User: An arginine on a helix of my target, a bacterial NAD(P)H nitroreductase, meets both backbone and side chains of a 91-residue minibinder.

Target: MISPEQYIDGLEWRYACKKFDPEARIEKPTWHALAESLRLSPSSLGLQLWKFVVVTNKELKARLREVSWNQSQVEDCSHYVVLCARRTATQRDVDRYLAQIEFTRHPSAEKLASSADFYTGYVKSLTPEKMHTWLDCQVYIAAGFLLSAAAALRVDSCTIGGMDRDKYDEILGLDGTPYRSVVSVALGYRAKDDDYAHEAKVRFPAGEVIDIRA

Starting binder: NEAQEAPLQFIDESDEKSYELYRKAVALIMKGRLEGWKNFTPEDEKELRSTASELFKILREQGKGKAVEGVRYYLVFLAQNPRIAKMLKSL

Predicted complex (target, then binder):
Amino acid sequence: MISPEQYIDGLEWRYACKKFDPEARIEKPTWHALAESLRLSPSSLGLQLWKFVVVTNKELKARLREVSWNQSQVEDCSHYVVLCARRTATQRDVDRYLAQIEFTRHPSAEKLASSADFYTGYVKSLTPEKMHTWLDCQVYIAAGFLLSAAAALRVDSCTIGGMDRDKYDEILGLDGTPYRSVVSVALGYRAKDDDYAHEAKVRFPAGEVIDIRA
Amino acid sequence: NEAQEAPLQFIDESDEKSYELYRKAVALIMKGRLEGWKNFTPEDEKELRSTASELFKILREQGKGKAVEGVRYYLVFLAQNPRIAKMLKSL
């Protein structure tokens, strides 16, 4: 089990990596763990209304860089993960999850029917604006899990929000699909000359941001 | 494994007819599970057979044999009933 000190050390070790070594690649077992951190991320109601597009092809990463403010991290990282959400959630998404519940848990008919009613009611209750925000929030949970897993595995990362999502969707073939890009994470290993690796981490004091009501 | 993939991923998002038939088949099977299979009437079973047959026919006409097998497997798994399973496997 990882100690509290080891966990904190990882969080202090990581930073928003600005320059990746383009020749350094994440080994398959380490990548498998990172991919599992995405798949095993929690989501609202467990609905998992996401898709993670993993780009390792250099030419494709270069195309994405051109529409990401020319940030070199996009191209030079080992694995570029584009985190996507469903464009909307419908009864079909609920039905898809109910099938997976049946395969996994084999619940009683009554429990499955009760879950079906609850999930259907929740999805129907959302306005389009609330739905869009809700779906983005799910993806950011997975992004947080990925960043924490990378820190624990001593894999460098950078979250990329400066991206043209319409062009990402076009380049990645997401147009006309139920999915849209939300945010991306570059994964790899820092270049020796990334000066940001030595910058002191800037955080507000714990007393300002953590408010305990014991 | 392949046997546990959600079956709807094999039906095109634009194929509303197949989706409606899938939902009806699931609802009929859930009726059998909720009310007890002993109370599942010959009319109910005939309707389930007709619904599943039509769904599989449409998917076959689209060249989607994988979708037929995925949906069949899920419906058999959901039913938890040997007689219904045998009927579905015959389609």
């Amino acid at each position: 089990m990882i100690s509290p000190e080891q966990y904190i050390d990882g969080l202090e070790w990581r930073y928003a990596c600005k320059k990746f070594d383009p020749e350094a690649r994440i080994e398959k077992p380490t990548w498998h763990a990172l991919a599992e951190s995405l798949r095993l991320s929690p989501s609202s109601l467990g609905l998992q209304l996401w898709k993670f597009v993993v780009v390792t092809n250099k030419e494709l990463k270069a195309r994405l860089r051109e529409v990401s403010w020319n940030q070199s991290q996009v191209e030079d990282c080992s694995h570029y993960v584009v985190l996507c959400a469903r464009r909307t959630a419908t009864q079909r998404d609920v039905d898809r999850y109910l099938a997976q519940i049946e395969f996994t848990r084999h619940p009683s008919a009554e429990k499955l029917a009760s879950s079906a009613d609850f999930y259907t009611g929740y999805v129907k209750s959302l306005t389009p604006e609330k739905m869009h925000t809700w779906l983005d929030c799910q993806v950011y949970i997975a992004a947080g899990f990925l960043l924490s897993a990378a820190a624990a595995l001593r894999v460098d990362s950078c979250t990329i929000g400066g991206m043209d999502r319409d062009k990402y969707d076009e380049i990645l073939g997401l147009d006309g699909t139920p999915y849209r890009s939300v945010v991306s994470v570059a994964l790899g290993y820092r270049a020796k000359d990334d000066d940001y690796a030595h910058e002191a981490k800037v955080r507000f004091p714990a007393g300002e941001v953590i408010d305990i009501r014991a | 494994n392949e046997a546990q993939e959600a079956p709807l991923q094999f039906i095109d998002e634009s194929d509303e007819k197949s989706y409606e038939l899938y939902r009806k088949a699931v609802a009929l099977i859930m009726k059998g599970r909720l009310e007890g299979w002993k109370n599942f009437t010959p009319e109910d079973e005939k309707e389930l057979r007709s619904t599943a047959s039509e769904l599989f026919k449409i998917l076959r006409e689209q060249g989607k044999g994988k979708a037929v097998e995925g949906v069949r497997y899920y419906l058999v798994f959901l039913a938890q009933n040997p007689r219904i399973a045998k009927m579905l496997k015959s389609l």

Expert: That is the target's Arg92. Every structure and binding effect here is computed rather than measured, and may be mistaken. Each mutant is compared with the baseline, the best design so far.

User: The binder's Leu75 has no steady target contact, and its Gln80 hydrogen-bonds to target Glu102. Will L75F with Q80R engage the target more strongly?

Expert: Yes, more strongly in the prediction, and this becomes the baseline. Arg80 forms a salt bridge with Glu102 and reaches the target's His106 and Pro107 backbone. Phe75 makes no steady contact, but neither swap is tested alone, so the credit is uncertain.

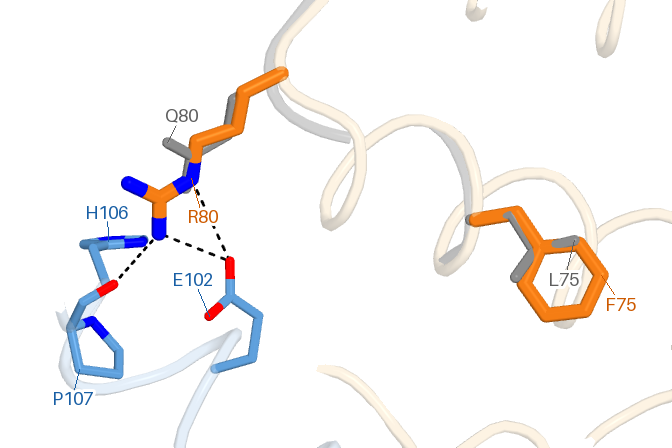
Q80R and L75F with target Glu102, His106 and Pro107; old side chains are gray, new ones orange and target residues blue. Each close-up shows one of several predicted models, with close polar atoms joined by dashes; the text counts only contacts that most of the models share.

User: Tyr74 rests against target Ala99, Glu102 and Phe103. Is Y74D a gain-of-affinity swap?

Expert: No, predicted affinity falls sharply, and no reliable pose emerges. Aspartate probably loses the ring's packing while bringing negative charge near Glu102.

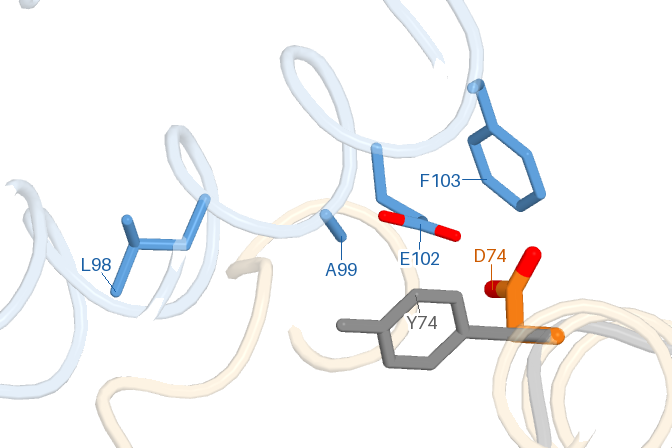
Y74D, overlaid on the earlier pose, with target Ala99, Glu102 and Phe103.

User: Leu78 also leans on target Glu102. Is L78Q likely to strengthen binding?

Expert: No, it is predicted to weaken it. Gln78 only grazes Glu102, suggesting that nonpolar packing suits this spot better than an amide.

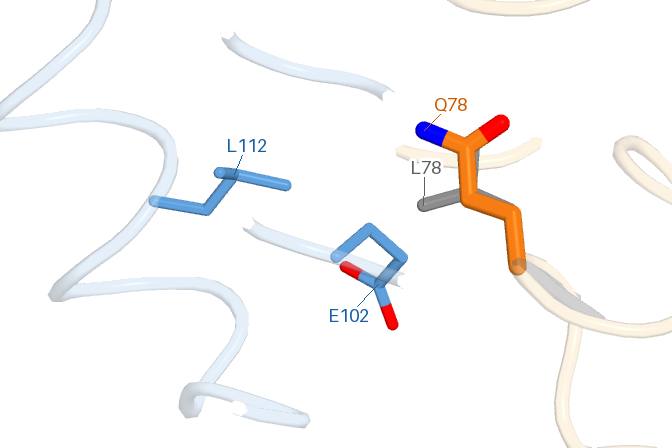
L78Q with target Glu102 and Leu112.

User: Leu8 lies against target Arg92, Asp95 and Arg96, and both it and Ile11 make backbone hydrogen bonds to Arg92. Claim: L8E with I11Y binds about as well as the baseline. True or false?

Expert: False; predicted binding is far worse, with no dependable pose. Charge near Asp95 or a bulky ring could unseat the binder's first helix.

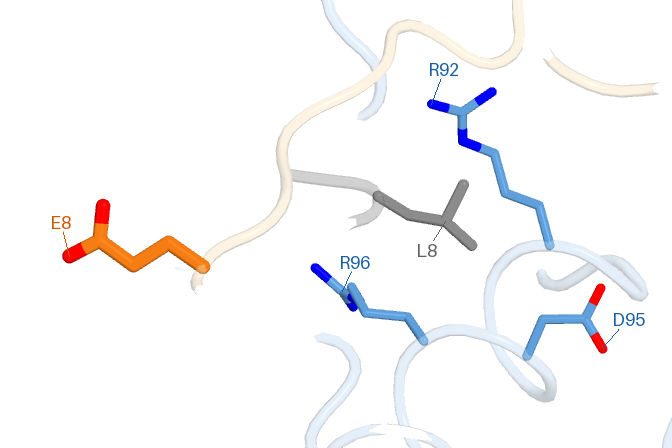
L8E, overlaid on the earlier pose, with target Arg92, Asp95 and Arg96.

User: Arg80 contacts target Glu102, His106 and Pro107. Is binding preserved, improved or reduced following R80M?

Expert: Greatly reduced, in the model. Met80 just brushes Glu102. The lost contacts need not be the cause, since a long nonpolar side chain may itself fit poorly here.

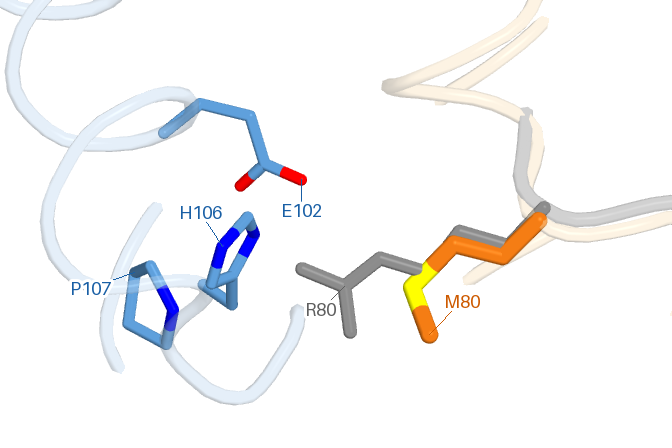
R80M with target Glu102, His106 and Pro107.

User: Gln9 sits against target Arg96. Will Q9V let the binder engage more strongly?

Expert: No, much less strongly by prediction, and the pose becomes uncertain. Valine branches close to the backbone and suits helices poorly, which might disturb the first helix.

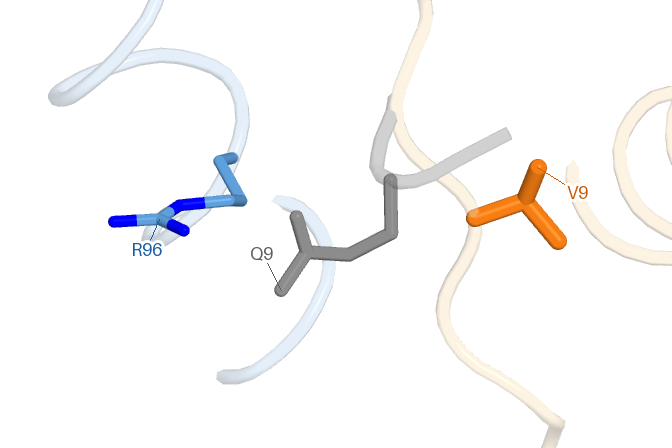
Q9V, overlaid on the earlier pose, with target Arg96.

User: Tyr19 packs against target Arg92 and hydrogen-bonds to its backbone and to Asp95. Does Y19K gain affinity?

Expert: No, computed affinity drops steeply, leaving no trustworthy pose. Lysine presumably cannot replace both ring and hydroxyl, and may be repelled by Arg92.

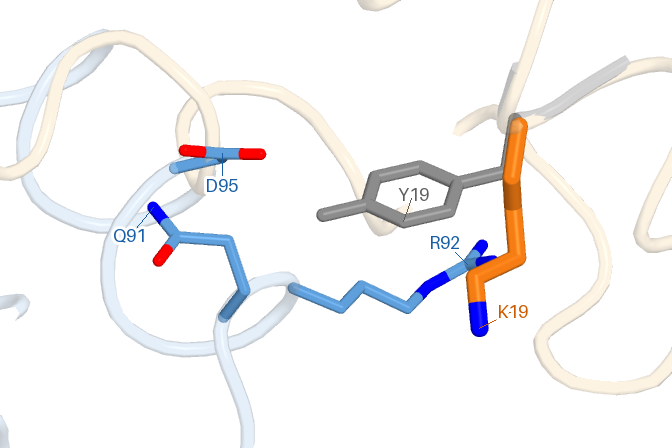
Y19K, overlaid on the earlier pose, with target Gln91, Arg92 and Asp95.

User: Glu13 forms salt bridges with target Arg86 and Arg92 and touches Pro178. Is E13N likely to strengthen binding?

Expert: Yes, the prediction favors it, making this the new baseline. Asn13 hardly reaches Arg92, but contacts shift nearby. The binder's Pro7 now meets target Phe103 and its Ile11 packs against Arg92, while its Leu8 loses the backbone bond to Arg92. Perhaps a shorter side chain lets the helix settle better.

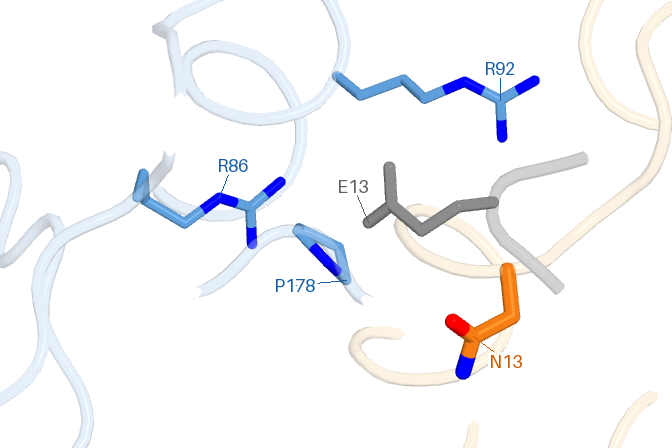
E13N with target Arg86, Arg92 and Pro178.

User: Ile11 nestles against target Arg92, Asp95 and Arg96, and both it and Ser14 hydrogen-bond to Arg92. Claim: I11M with S14Q binds about as well as the baseline. True or false?

Expert: False; the mutant is predicted to bind worse. Met11 keeps Asp95 and Arg96 but loses Arg92, which Gln14 holds only through its backbone. The binder's Gln4 also loses its bond to target Gln100. A looser hold on Arg92 is a plausible cause, though either swap could be responsible.

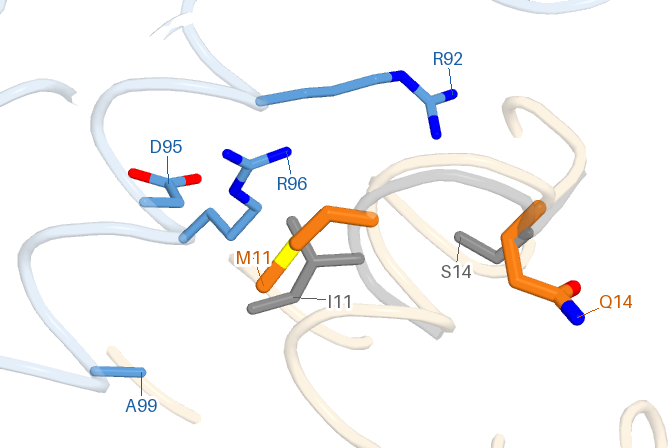
I11M and S14Q with target Arg92, Asp95 and Arg96.

User: Met30 touches target Ala109 and Leu112, while Phe77 touches target Glu102, Phe103 and His106. What happens to binding following M30R with F77V?

Expert: It is preserved in the prediction, and the baseline stays. Arg30 keeps only Leu112 and Val77 only Phe103, so the other contacts seem dispensable.

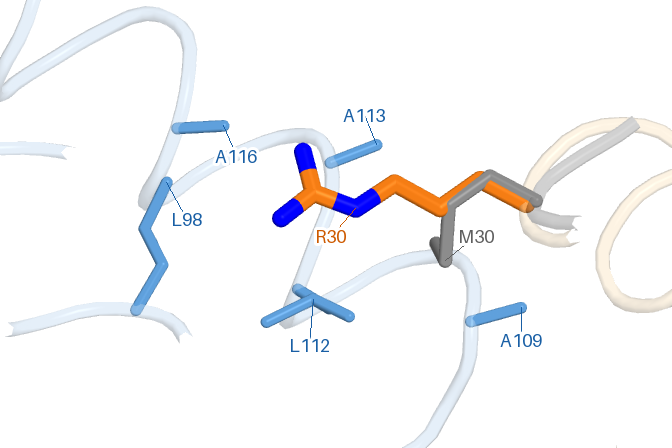
M30R with target Ala109 and Leu112.

User: Asp12 forms salt bridges with target Arg86 and Arg96 but lies near the like-charged Asp93. Tyr22 grazes target Asp95. Will D12Y with Y22R engage more strongly?

Expert: No, about as strongly in the model, so neither is kept. Tyr12 packs into the same patch and hydrogen-bonds to Asp93 and Arg96, while Arg22 pairs with Asp95. These gains may simply offset the lost salt bridges.

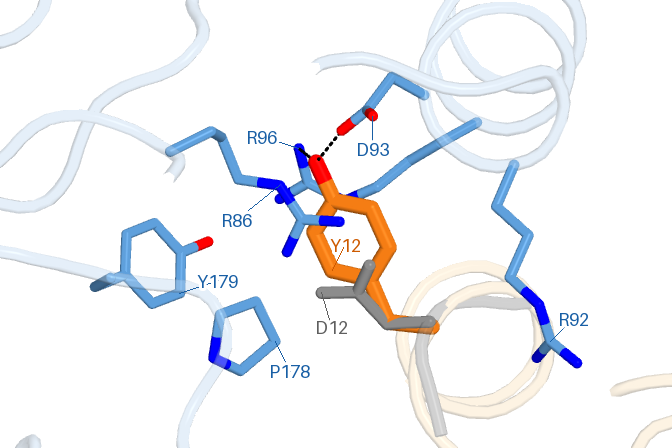
D12Y with target Arg86, Arg92, Asp93 and Arg96.

User: Asn13 only skims target Arg92. Is N13D a gain-of-affinity swap?

Expert: No, predicted affinity is essentially unchanged, so Asn13 stays. Asp13 also just skims Arg92. Since negative charge is tolerated, glutamate's drawback was probably its length.

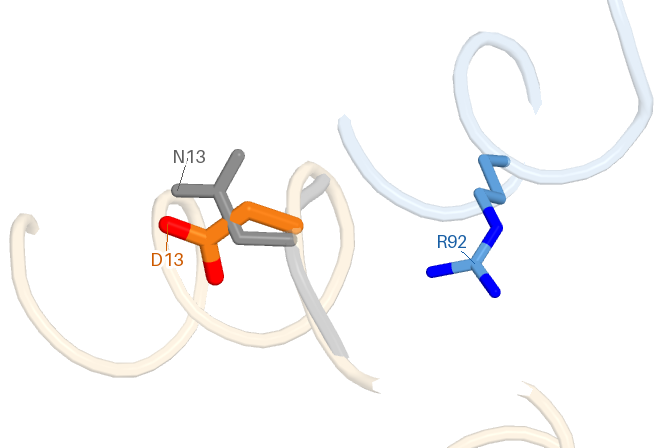
N13D with target Arg92.

User: Phe10 has only slight contact with target Arg92. Is F10Q likely to strengthen binding?

Expert: No, it is predicted to weaken it greatly. Gln10 has no steady target contact, and the binder's Gln4, Leu8 and Ile11 lose contacts, although its Asp12 gains a backbone bond to Arg92. The ring may help position the first helix from within the binder.

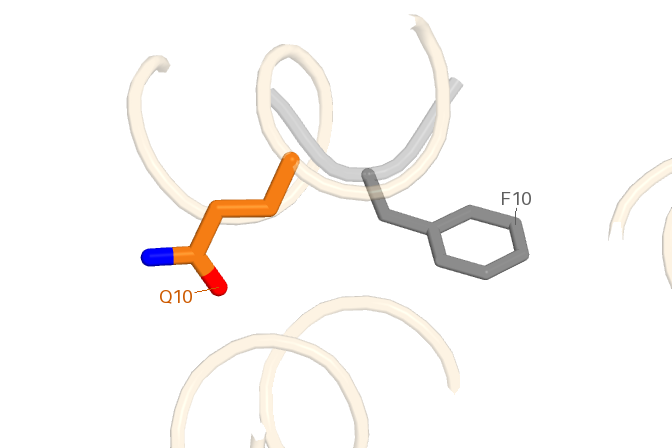
F10Q, with no target residue close enough to draw.

User: Arg33 pairs with target Glu102, bonds to the Pro107 backbone and touches Ala109. Claim: R33M and the baseline bind about equally. True or false?

Expert: True, as predicted, and the baseline stands. Met33 keeps only Ala109. The polar contacts may add little, perhaps because water competes for them.

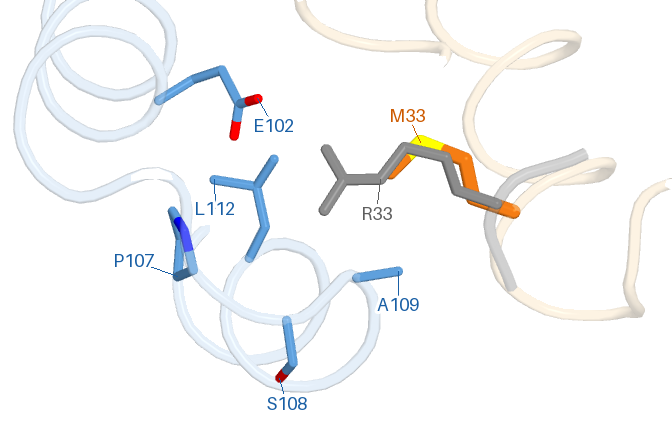
R33M with target Glu102, Pro107 and Ala109.

User: Ile11 contacts target Arg92, Asp95 and Arg96, and Arg80 contacts target Glu102, His106 and Pro107. Is binding preserved, improved or reduced following I11L with R80K?

Expert: Preserved, by prediction, so the baseline holds. Leu11 retains the backbone bond to Arg92 and packs against Asp95 and Arg96, while Lys80 keeps just the Glu102 salt bridge. Similar chemistry apparently suffices.

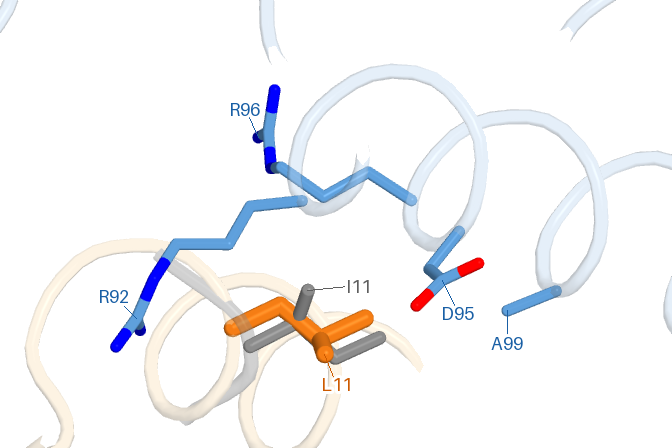
I11L with target Arg92, Asp95 and Arg96.

User: Will R80A, at that same arginine beside target Glu102, His106 and Pro107, let the binder engage more strongly?

Expert: No, about as strongly in the prediction, and it is not kept. Ala80 has no steady target contact, so the salt bridge appears optional in this baseline. R80M, made before E13N, may reflect something particular to methionine or to that earlier baseline; the contacts do not settle it.

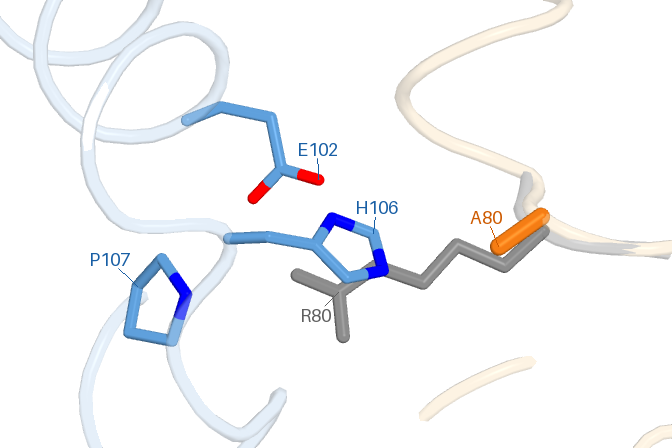
R80A with target Glu102, His106 and Pro107.

User: Which design comes out best, and what does this target want?

Expert: The best carries E13N, L75F and Q80R. It has a confidently modelled interface and is predicted to bind far better than the start.

Final binder: NEAQEAPLQFIDNSDEKSYELYRKAVALIMKGRLEGWKNFTPEDEKELRSTASELFKILREQGKGKAVEGVRYYFVFLARNPRIAKMLKSL

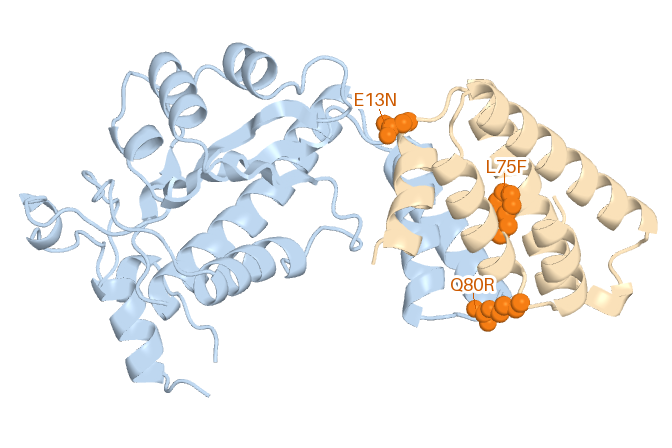
The final complex, with the target pale blue, the binder pale orange and side chains that differ from the start as orange spheres.

The predictions favor close packing along the target helix running from Arg92 to Phe103. On the binder, that means Tyr19's ring and hydroxyl at Arg92 and Asp95, Tyr74's ring over Ala99 and Phe103, and nonpolar Leu78 against Glu102. They also favor keeping the first helix seated, with Gln9, Phe10 and a short side chain at 13. Paired swaps tentatively support Leu8, isoleucine or leucine at 11, and Ser14.

Binder positions 12, 22, 30, 33, 77 and 80 look more flexible, and salt bridges are a poor guide to predicted affinity. The predictions argue against charged replacements for Tyr19 or Tyr74, polar ones for Phe10 or Leu78, valine at 9 and methionine at 80.